Student: The target is the four helix bundle protein from Candidatus Tenderia electrophaga.
Target sequence: MNEYRFEEEETWKLARELAWDVYSITNRGAFAGDHRVRNSVRRASFAIMANIAEGVERGGTLEFVRYLSDAKDEVEELHHQLQQAEQKGFITEVARTRLDQTLESLGCMISGLMTSINQEFLNSGSVSVDYQVV
Starting nanobody, numbered sequentially along the chain: QVQLQESGGGLVQPGGSLRLSCAASGSISGIFYMGWYRQDPGKGRELVALIFSDGFTFYAGSVKGRFTISRDNAKNTVYLEMSSLKPEDTAVYYCNALRMSPSGPQEDFWGQGTQVTVSS

A model of the two together, with the target as the first chain:
């Protein structure tokens, strides 16, 4: 019961903090009147968290690549949605910039995690897909 | 301290339905979301579904359309309605609650788990 592989992962912890920040900021102001935008940014933030957890749990298989790649796609999607939200006046430039800094960190950490898991796969003697860190 | 008690697990045939319950007690103020994870033997837990204090829900892709999460705030209980069950849904299901505060520590709470077995 206390084996929390993905809960101990620093990348997942950061994604969970992001999801909390997104939830908090979307619970107020102009977001309260626009459920489509609110739910879209919330979905993207929790999809990042969920895909990281799934990827970590499938380390050493091609499926980890798909889940972590999906997490990176959701990071990019959330980035675009936050820019749109700022342009529409839902969040300030300061708030958007802070969230974007977290998203950039997540993107880098996800890439690093993919590289780390792939290297463990190579070290075991299995054939694997080699991913380069950007 | 938050205590979570799951119930409703059991043996069911493929295509069948089950309803899981998770009752929360103790210091439940500030719970951000509650939900369900599941775990095969020898593997880590995977997210199944979450429900948030304002009613927003999130589902893993593997269960979307088959499972429904809901909450009874008066009873501090979260339900997972599982339908169209498959052998792949066989797992121990764990209730989870997350308490978060911008100014305080983040805390995860876990139930004991309830076994769901889907076999022909």
């Amino acid at each position: 019961m206390n084996e929390y592989r993905f809960e101990e992962e620093e990348t997942w912890k950061l994604a969970r903090e992001l999801a909390w920040d997104v939830y908090s900021i979307t619970n107020r102001g102009a977001f309260a009147g626009d459920h489509r935008v609110r739910n879209s940014v919330r979905r993207a933030s929790f999809a990042i968290m969920a895909n990281i957890a799934e990827g970590v749990e499938r380390g050493g298989t091609l499926e980890f690549v798909r889940y972590l790649s999906d997490a990176k796609d959701e990071v990019e999607e959330l980035h675009h949605q936050l820019q749109q939200a700022e342009q529409k006046g839902f969040i300030t430039e300061v708030a958007r910039t802070r969230l974007d800094q977290t998203l950039e960190s997540l993107g880098c950490m996800i890439s690093g995690l993919m590289t780390s898991i792939n290297q463990e796969f190579l070290n075991s003697g299995s054939v694997s897909v080699d991913y380069q860190v950007v | 301290q938050v205590q979570l008690q799951e119930s409703g697990g059991g043996l069911v045939q493929p295509g069948g339905s089950l309803r899981l319950s998770c009752a929360a007690s103790g210091s439940i103020s500030g719970i951000f979301y509650m939900g369900w994870y599941r775990q095969d033997p020898g593997k880590g837990r995977e997210l199944v579904a979450l429900i948030f204090s304002d009613g927003f829900t999130f589902y893993a892709g593997s269960v979307k359309g088959r499972f429904t999460i809901s909450r009874d705030n008066a009873k501090n209980t979260v339900y997972l309605e599982m339908s169209s069950l498959k052998p792949e849904d066989t797992a121990v299901y764990y209730c989870n609650a997350l308490r978060m505060s911008p100014s305080g520590p983040q805390e995860d709470f876990w139930g004991q788990g309830t076994q769901v077995t889907v076999s022909s």
All the structures and outcomes we discuss come from computation; none has been measured in a laboratory. The first mutant has asparagine in place of Ser53, in CDR2. How does it compare with the starting design as the baseline?

Tutor: The mutation is predicted to be neutral, so Ser53 stays. Neither version gives a binding arrangement the model can trust, so there are no contacts to explain the result. Asparagine is larger than serine, but both are polar and uncharged, which may be why so little changes.

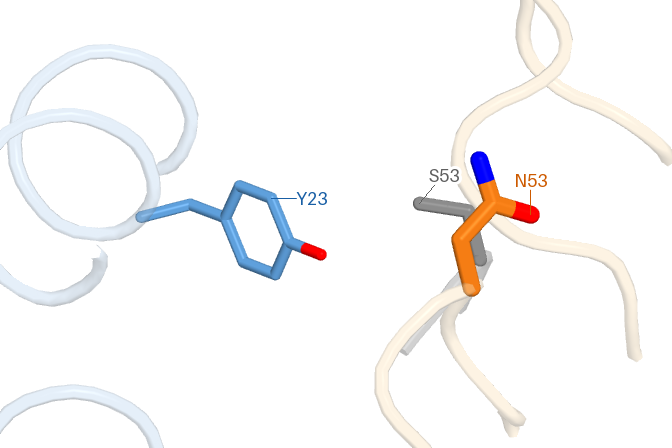
Asparagine in place of Ser53, with the old side chain in gray, the new one in orange and the target's Tyr23 in blue. Here and below, any dashes link polar atoms that lie close in one sampled model; a bond that most other predictions lack is treated as absent in the text.

Student: The second mutant carries two mutations: tyrosine in place of Phe32 in CDR1, and valine in place of Phe56 in CDR2. What happens to the pair?

Tutor: The pair ranks worse than the baseline, and neither mutation is kept. Again there is no reliable placement before or after, so the contacts can't say why. Tyrosine adds a polar hydroxyl and valine removes an aromatic ring, but since the two arrive together, neither can be blamed on its own.

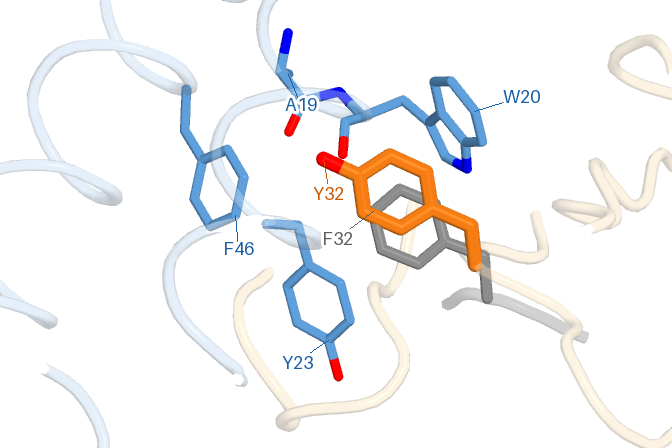
Tyrosine in place of Phe32, shown with the target's Ala19, Trp20, Tyr23 and Phe46.

Student: Next, methionine in place of Tyr33, in CDR1. Does the calculation favor it?

Tutor: Yes, it ranks better, and Met33 is carried forward into a new baseline. The model now finds a usable placement on the target, though Met33 itself only grazes the target's Phe46. Methionine is flexible and less polar than tyrosine, which plausibly suits a greasy neighbor, but so light a contact explains only part of the gain.

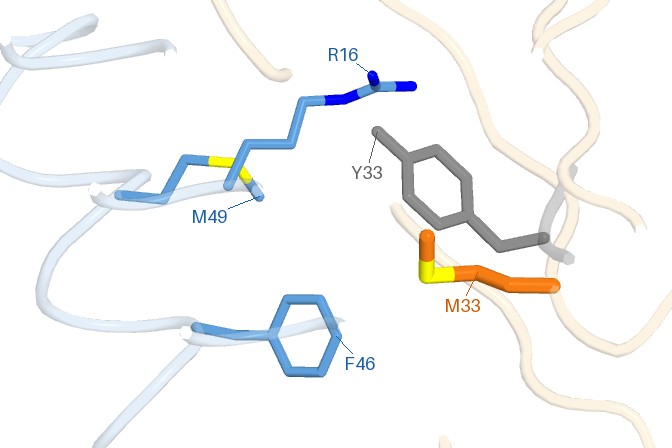
Methionine in place of Tyr33, shown with the target's Arg16, Phe46 and Met49.

Student: With Met33 in place, consider leucine in place of Phe56, in CDR2.

Tutor: This mutant ranks far worse, so Phe56 stays. In the baseline, Phe56 rests against the target's Asn39; with leucine, the model loses its confident placement altogether. Leucine is smaller than phenylalanine and probably covers less of the target here.

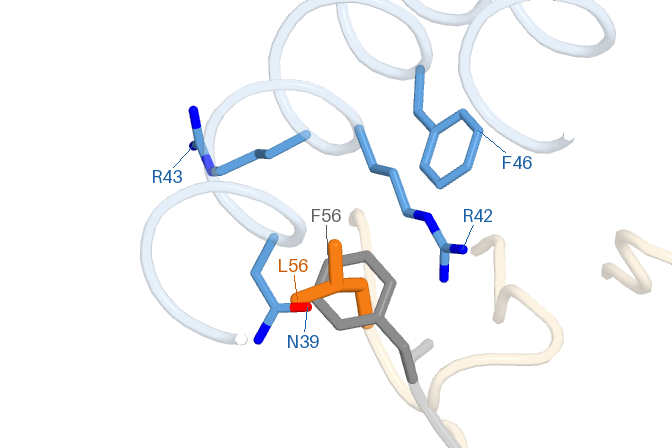
Leucine in place of Phe56, shown with the target's Asn39, Arg42, Arg43 and Phe46.

Student: Two positions along, also in CDR2, try glutamate in place of Phe58.

Tutor: Glutamate at 58 is strongly disfavored by the calculation, and Phe58 is retained. The phenylalanine sits against the target's Phe46, Ala47 and Ala50, a largely nonpolar patch. Glutamate brings a negative charge there, which likely costs more than it returns, and no dependable arrangement survives.

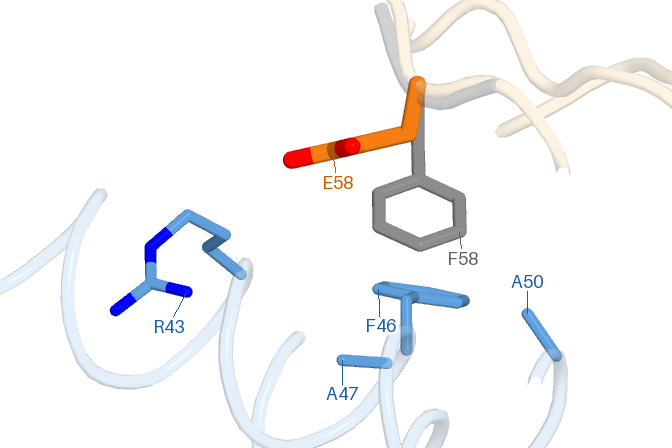
Glutamate in place of Phe58, laid onto the earlier design's pose, with the target's Arg43, Phe46, Ala47 and Ala50.

Student: Now a charge at another CDR2 phenylalanine: aspartate in place of Phe52, still on the Met33 baseline.

Tutor: Predicted affinity increases, and Asp52 joins Met33 in the new baseline. Phe52 lies against the target's Tyr23 and Phe46. Asp52 keeps both neighbors and adds a salt bridge with the target's Arg42, and that attraction of opposite charges is a likely source of the gain. The binder also shifts on the target: Phe32 now meets Ala19, Met33 reaches Met49 and Phe56 meets Arg43, while the binder's Glu46 is no longer close to the like-charged Glu54 of the target. Some of the benefit may come from that rearrangement.

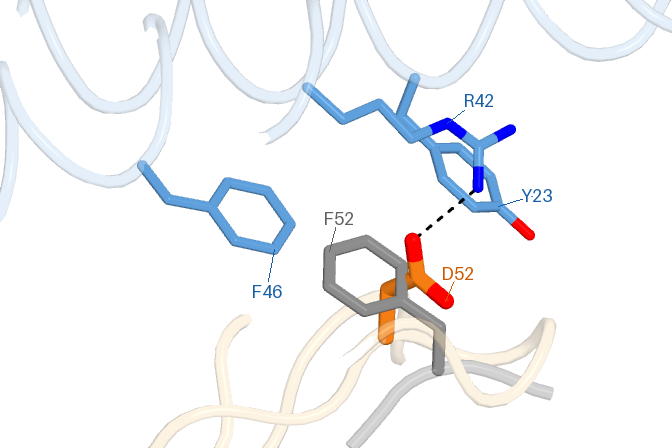
Aspartate in place of Phe52, shown with the target's Tyr23, Arg42 and Phe46.

Student: Moving to CDR3, what does valine in place of Leu98 do?

Tutor: It ranks worse, so Leu98 remains. Leu98 touches the target's Arg16 and Met49; Val98 holds on to Arg16 but loses Met49. Valine's shorter side chain probably doesn't reach as far.

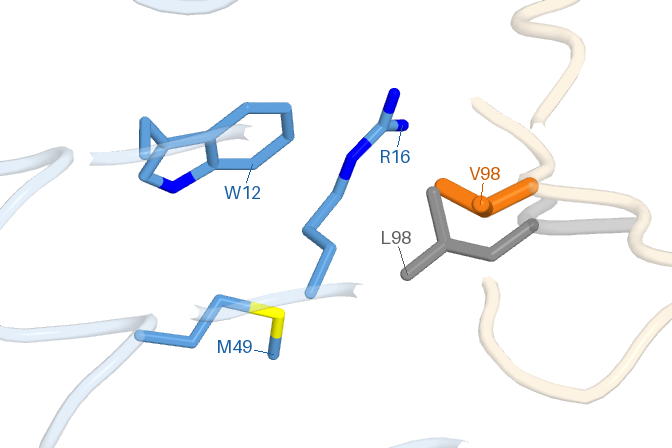
Valine in place of Leu98, shown with the target's Trp12, Arg16 and Met49.

Student: Back to CDR2, with arginine in place of Phe56.

Tutor: Arginine is predicted to strengthen binding, and the baseline now holds Met33, Asp52 and Arg56. Phe56 lies against the target's Asn39, Arg42, Arg43 and Phe46. Arg56 still covers the last three and hydrogen-bonds to Asn39, at both its backbone and its side chain. Arginine is long and polar enough to do both jobs, which may outweigh having two target arginines nearby.

Elsewhere, Asp52 gains a hydrogen bond to the target's Tyr23, and the backbones of Gly61 and Ser62 each bond to Glu57. Two contacts disappear, Leu47 with Ala50 and Leu98 with Met49, so the Met49 contact can be lost without spoiling the design.

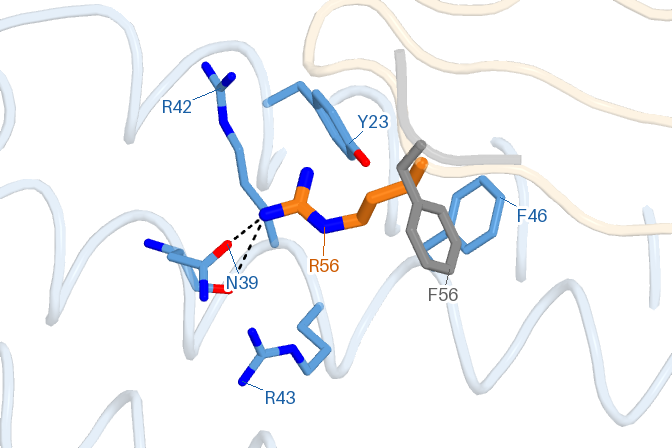
Arginine in place of Phe56, with the old binder laid onto the new pose and the target's Tyr23, Asn39, Arg42, Arg43 and Phe46.

Student: On that baseline, what about leucine in place of Phe58?

Tutor: Predicted affinity drops sharply, and Phe58 stays. It now covers the target's Phe46, Ala50, Ala53 and Glu54. Leucine is also nonpolar, yet the model can't place the mutant with confidence. Greasiness alone therefore seems insufficient; the larger, aromatic side chain appears to matter.

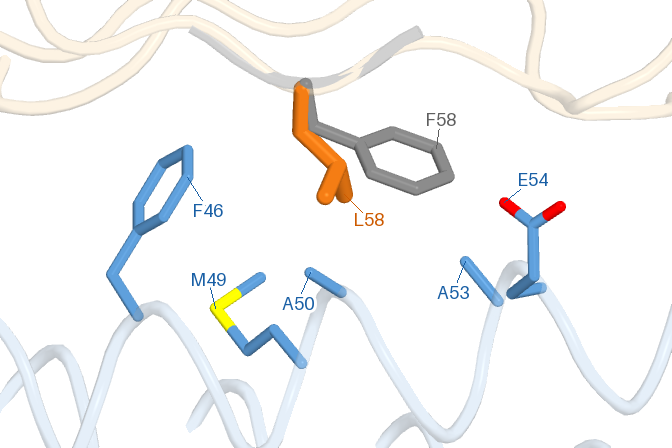
Leucine in place of Phe58, laid onto the earlier design's pose, with the target's Phe46, Met49, Ala50, Ala53 and Glu54.

Student: Then glutamine in place of Arg56, which stays polar but drops the charge.

Tutor: It ranks far worse, and Arg56 is kept. Gln56 still hydrogen-bonds to the backbone of the target's Asn39 and touches Asn39 and Phe46, but the bond to Asn39's side chain and the coverage of Arg42 and Arg43 are gone. Glutamine is shorter, which probably limits its reach. The pose moves too: the backbone hydrogen bonds from Gly61 and Ser62 to the target's Glu54 and Glu57 vanish, and the binder's Glu46 again sits near Glu54, negative beside negative.

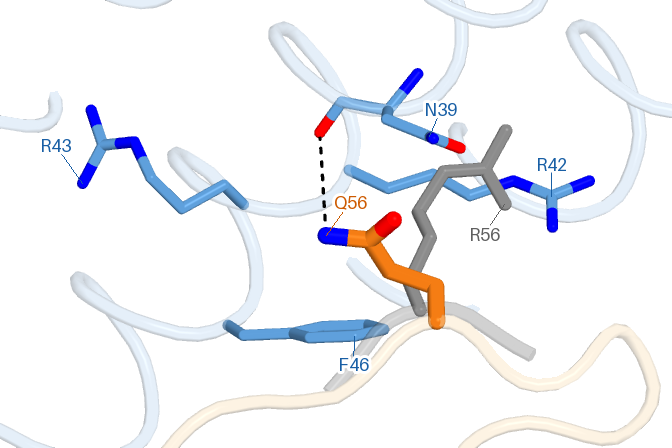
Glutamine in place of Arg56, with the old binder laid onto the new pose and the target's Asn39, Arg42, Arg43 and Phe46.

Student: The next mutant has two mutations: lysine in place of Arg56, and phenylalanine in place of Leu98. How does it do?

Tutor: The double mutant is heavily disfavored, so neither mutation is carried forward. The model gives no trustworthy arrangement, and the contacts of Arg56, along with Leu98's contact with the target's Arg16, can no longer be counted on. From this mutant alone, we can't tell which mutation does the damage.

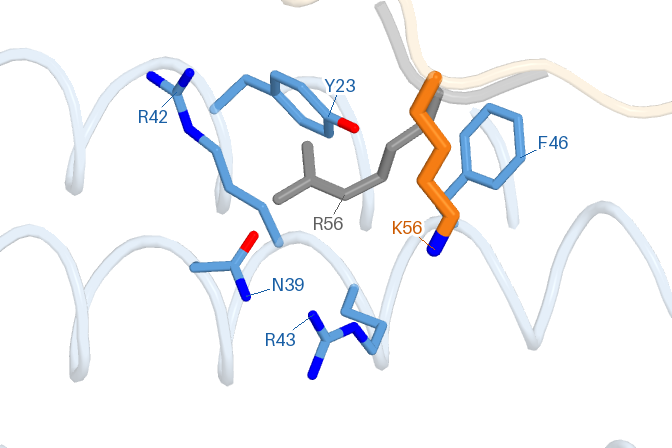
Lysine in place of Arg56, laid onto the earlier design's pose, with the target's Tyr23, Asn39, Arg42, Arg43 and Phe46.

Student: So take lysine in place of Arg56 by itself, leaving Leu98 alone.

Tutor: On its own it still ranks far worse, and Arg56 stays. Lysine is therefore enough to cause a large predicted loss, while the effect of phenylalanine at 98 remains unknown. Lysine keeps the positive charge, so charge can't be all that Arg56 provides. Arginine's larger polar end group, with its greater capacity for hydrogen bonding, is a likely difference.

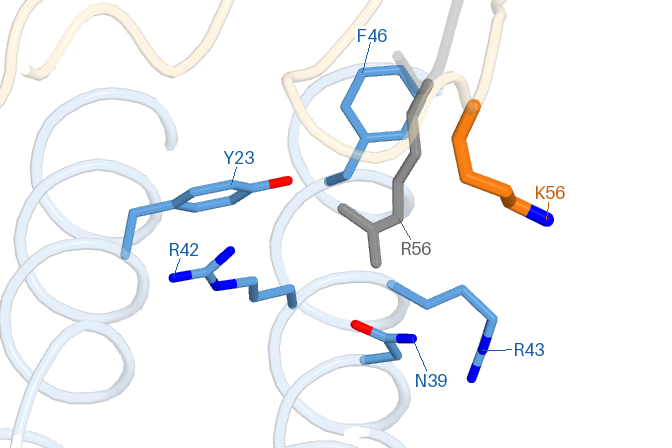
Lysine in place of Arg56, shown with the target's Tyr23, Asn39, Arg42, Arg43 and Phe46.

Student: And proline in place of Arg56?

Tutor: Proline is predicted to weaken binding, though not as severely as lysine or glutamine, and the baseline is unchanged. Pro56 touches the target's Asn39 and Phe46 but makes none of arginine's hydrogen bonds there, as expected for a small, nonpolar side chain. The pose shifts as well. Asp52 loses its bond to the target's Tyr23, while Leu47 picks up contacts with Ala50 and Glu54 that evidently don't make up the difference.

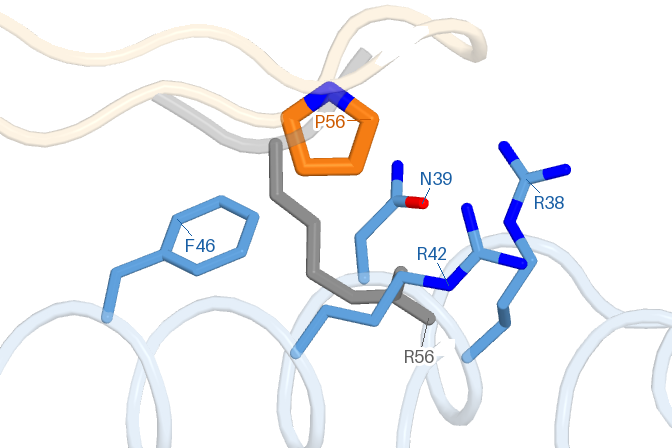
Proline in place of Arg56, with the old binder laid onto the new pose and the target's Arg38, Asn39, Arg42 and Phe46.

Student: What if position 52 goes back to its original residue, phenylalanine in place of Asp52, now that Arg56 is present?

Tutor: The reversal ranks far worse, so Asp52 stays. In this baseline, Asp52 hydrogen-bonds to the target's Tyr23 and lies against Tyr23 and Phe46. Phenylalanine can't make that side-chain hydrogen bond and carries no charge, which probably explains part of the loss. The model finds no confident placement for the mutant.

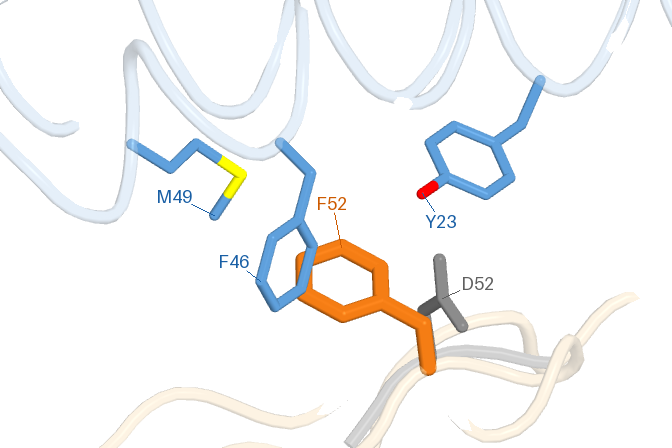
Phenylalanine in place of Asp52, laid onto the earlier design's pose, with the target's Tyr23, Phe46 and Met49.

Student: In CDR1, try phenylalanine in place of Met33.

Tutor: This is another large predicted loss, and Met33 is retained. Met33 sits against the target's Phe46 and Met49, and those contacts go when the pose becomes unreliable. Phenylalanine is nonpolar too, so polarity isn't the issue. Together with the earlier gain over tyrosine, this suggests that a rigid aromatic ring suits the spot less well than flexible methionine.

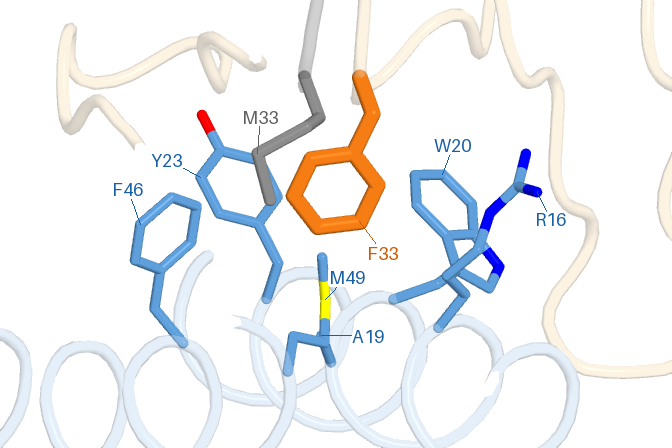
Phenylalanine in place of Met33, shown with the target's Arg16, Ala19, Trp20, Tyr23, Phe46 and Met49.

Student: Another double mutant: glycine in place of Phe58 in CDR2, and phenylalanine in place of Arg99 in CDR3.

Tutor: Together they rank far worse, and both are dropped. Phe58 covers the target's Phe46, Ala50, Ala53 and Glu54, whereas Arg99 makes only slight contact with Trp20. Glycine has no side chain to fill the space Phe58 leaves, so it is a plausible culprit, but the two mutations aren't separated.

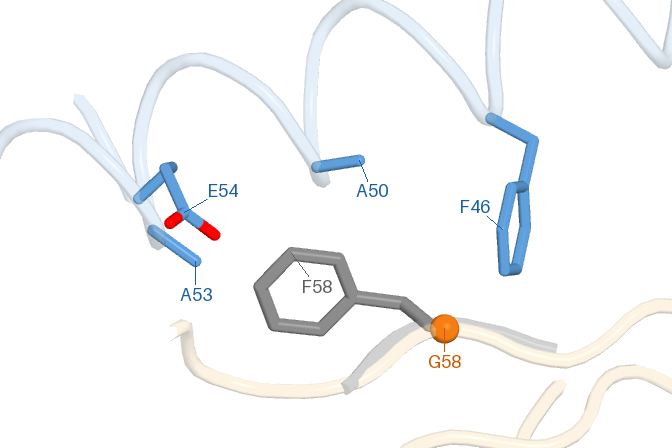
Glycine in place of Phe58, laid onto the earlier design's pose, with the target's Phe46, Ala50, Ala53 and Glu54.

Student: Next, proline in place of Ser53 in CDR2, paired with aspartate in place of Pro105 in CDR3.

Tutor: The pair ranks better, and both mutations enter the baseline beside Met33, Asp52 and Arg56. Ser53 lightly meets the target's Tyr23 and Arg42; Pro53 settles more firmly against Tyr23, perhaps because it is less polar. Residue 105 has no steady contact in either version.

Other changes accompany the pair. Leu50 reaches the target's Trp12, Lys64 forms a salt bridge with Glu54, and Gln106 hydrogen-bonds to the backbone of Lys13. Asp52 gives up its contacts with Tyr23. The gain belongs to the pair, since neither mutation is tested alone on this baseline.

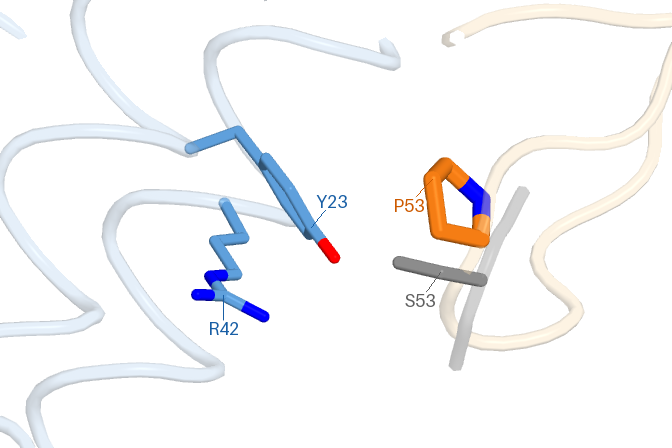
Proline in place of Ser53, shown with the target's Tyr23 and Arg42.

Student: On this baseline, take tyrosine in place of Arg56 together with lysine in place of Phe58.

Tutor: The calculation strongly disfavors this pair, and the baseline stands. Arg56's hydrogen bond to the backbone of the target's Asn39 and Phe58's nonpolar coverage are both lost with the confident pose. Lysine puts a charge where an aromatic side chain had been, which probably hurts, but the shares of the two mutations can't be divided.

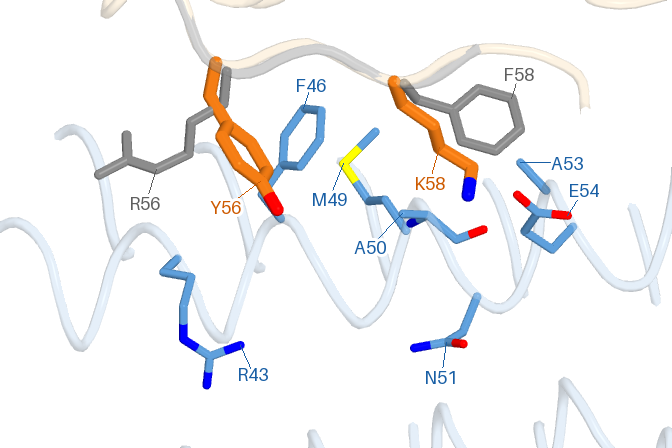
Tyrosine in place of Arg56 and lysine in place of Phe58, laid onto the earlier design's pose, with the target's Arg43, Phe46, Met49, Ala50, Asn51, Ala53 and Glu54.

Student: Which design is the overall best, then?

Tutor: It is the one carrying Met33, Asp52, Pro53, Arg56 and Asp105. It ranks far better than the starting design, and its predicted interface is confident.
Final nanobody: QVQLQESGGGLVQPGGSLRLSCAASGSISGIFMMGWYRQDPGKGRELVALIDPDGRTFYAGSVKGRFTISRDNAKNTVYLEMSSLKPEDTAVYYCNALRMSPSGDQEDFWGQGTQVTVSS

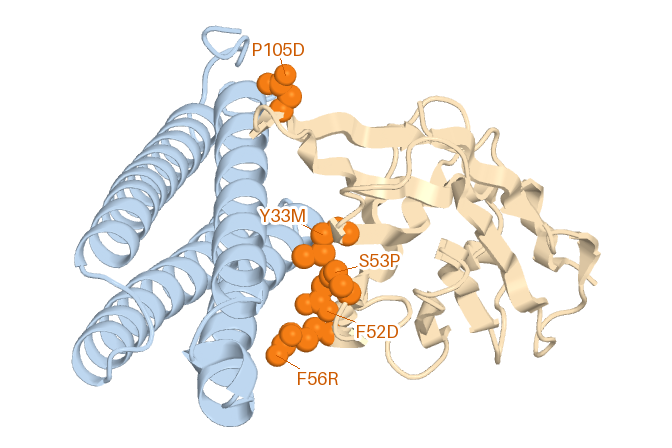
The whole final complex, with the target in pale blue, the binder in pale orange and the side chains that differ from the start as orange spheres.

Student: What does this target want from a binder?

Tutor: The predictions favor a CDR2 that mixes one aromatic anchor with well-placed polar groups. Position 58 needs phenylalanine against the target's Phe46, Ala50, Ala53 and Glu54: leucine and glutamate each fail alone, and glycine and lysine fail in company. Position 56 favors arginine, which hydrogen-bonds to Asn39's backbone while covering Arg42, Arg43 and Phe46. Lysine, glutamine and proline all fall short, so neither charge nor polarity is enough by itself.

Position 52 favors aspartate over phenylalanine in both backgrounds tried. In the final model it lies against Phe46, while neighboring Asp54 forms the salt bridge with Arg42. Proline at 53 comes with a gain, but only alongside Asp105, so its own value is unsettled.

In CDR1, position 33 favors flexible, nonpolar methionine near Phe46 and Met49, rather than tyrosine or phenylalanine. Phe32 sits among Ala19, Trp20 and Tyr23, though its only test came in a pair. In CDR3, leucine at 98 is favored over the shorter valine. Gln106 and Asp108 engage Arg16 in the final model, but neither is tested by mutation.

The things to avoid are charge or lost bulk at 58, swapping Arg56 for something merely similar, and aromatic rings at 33. Whether any of these designs truly binds remains unknown.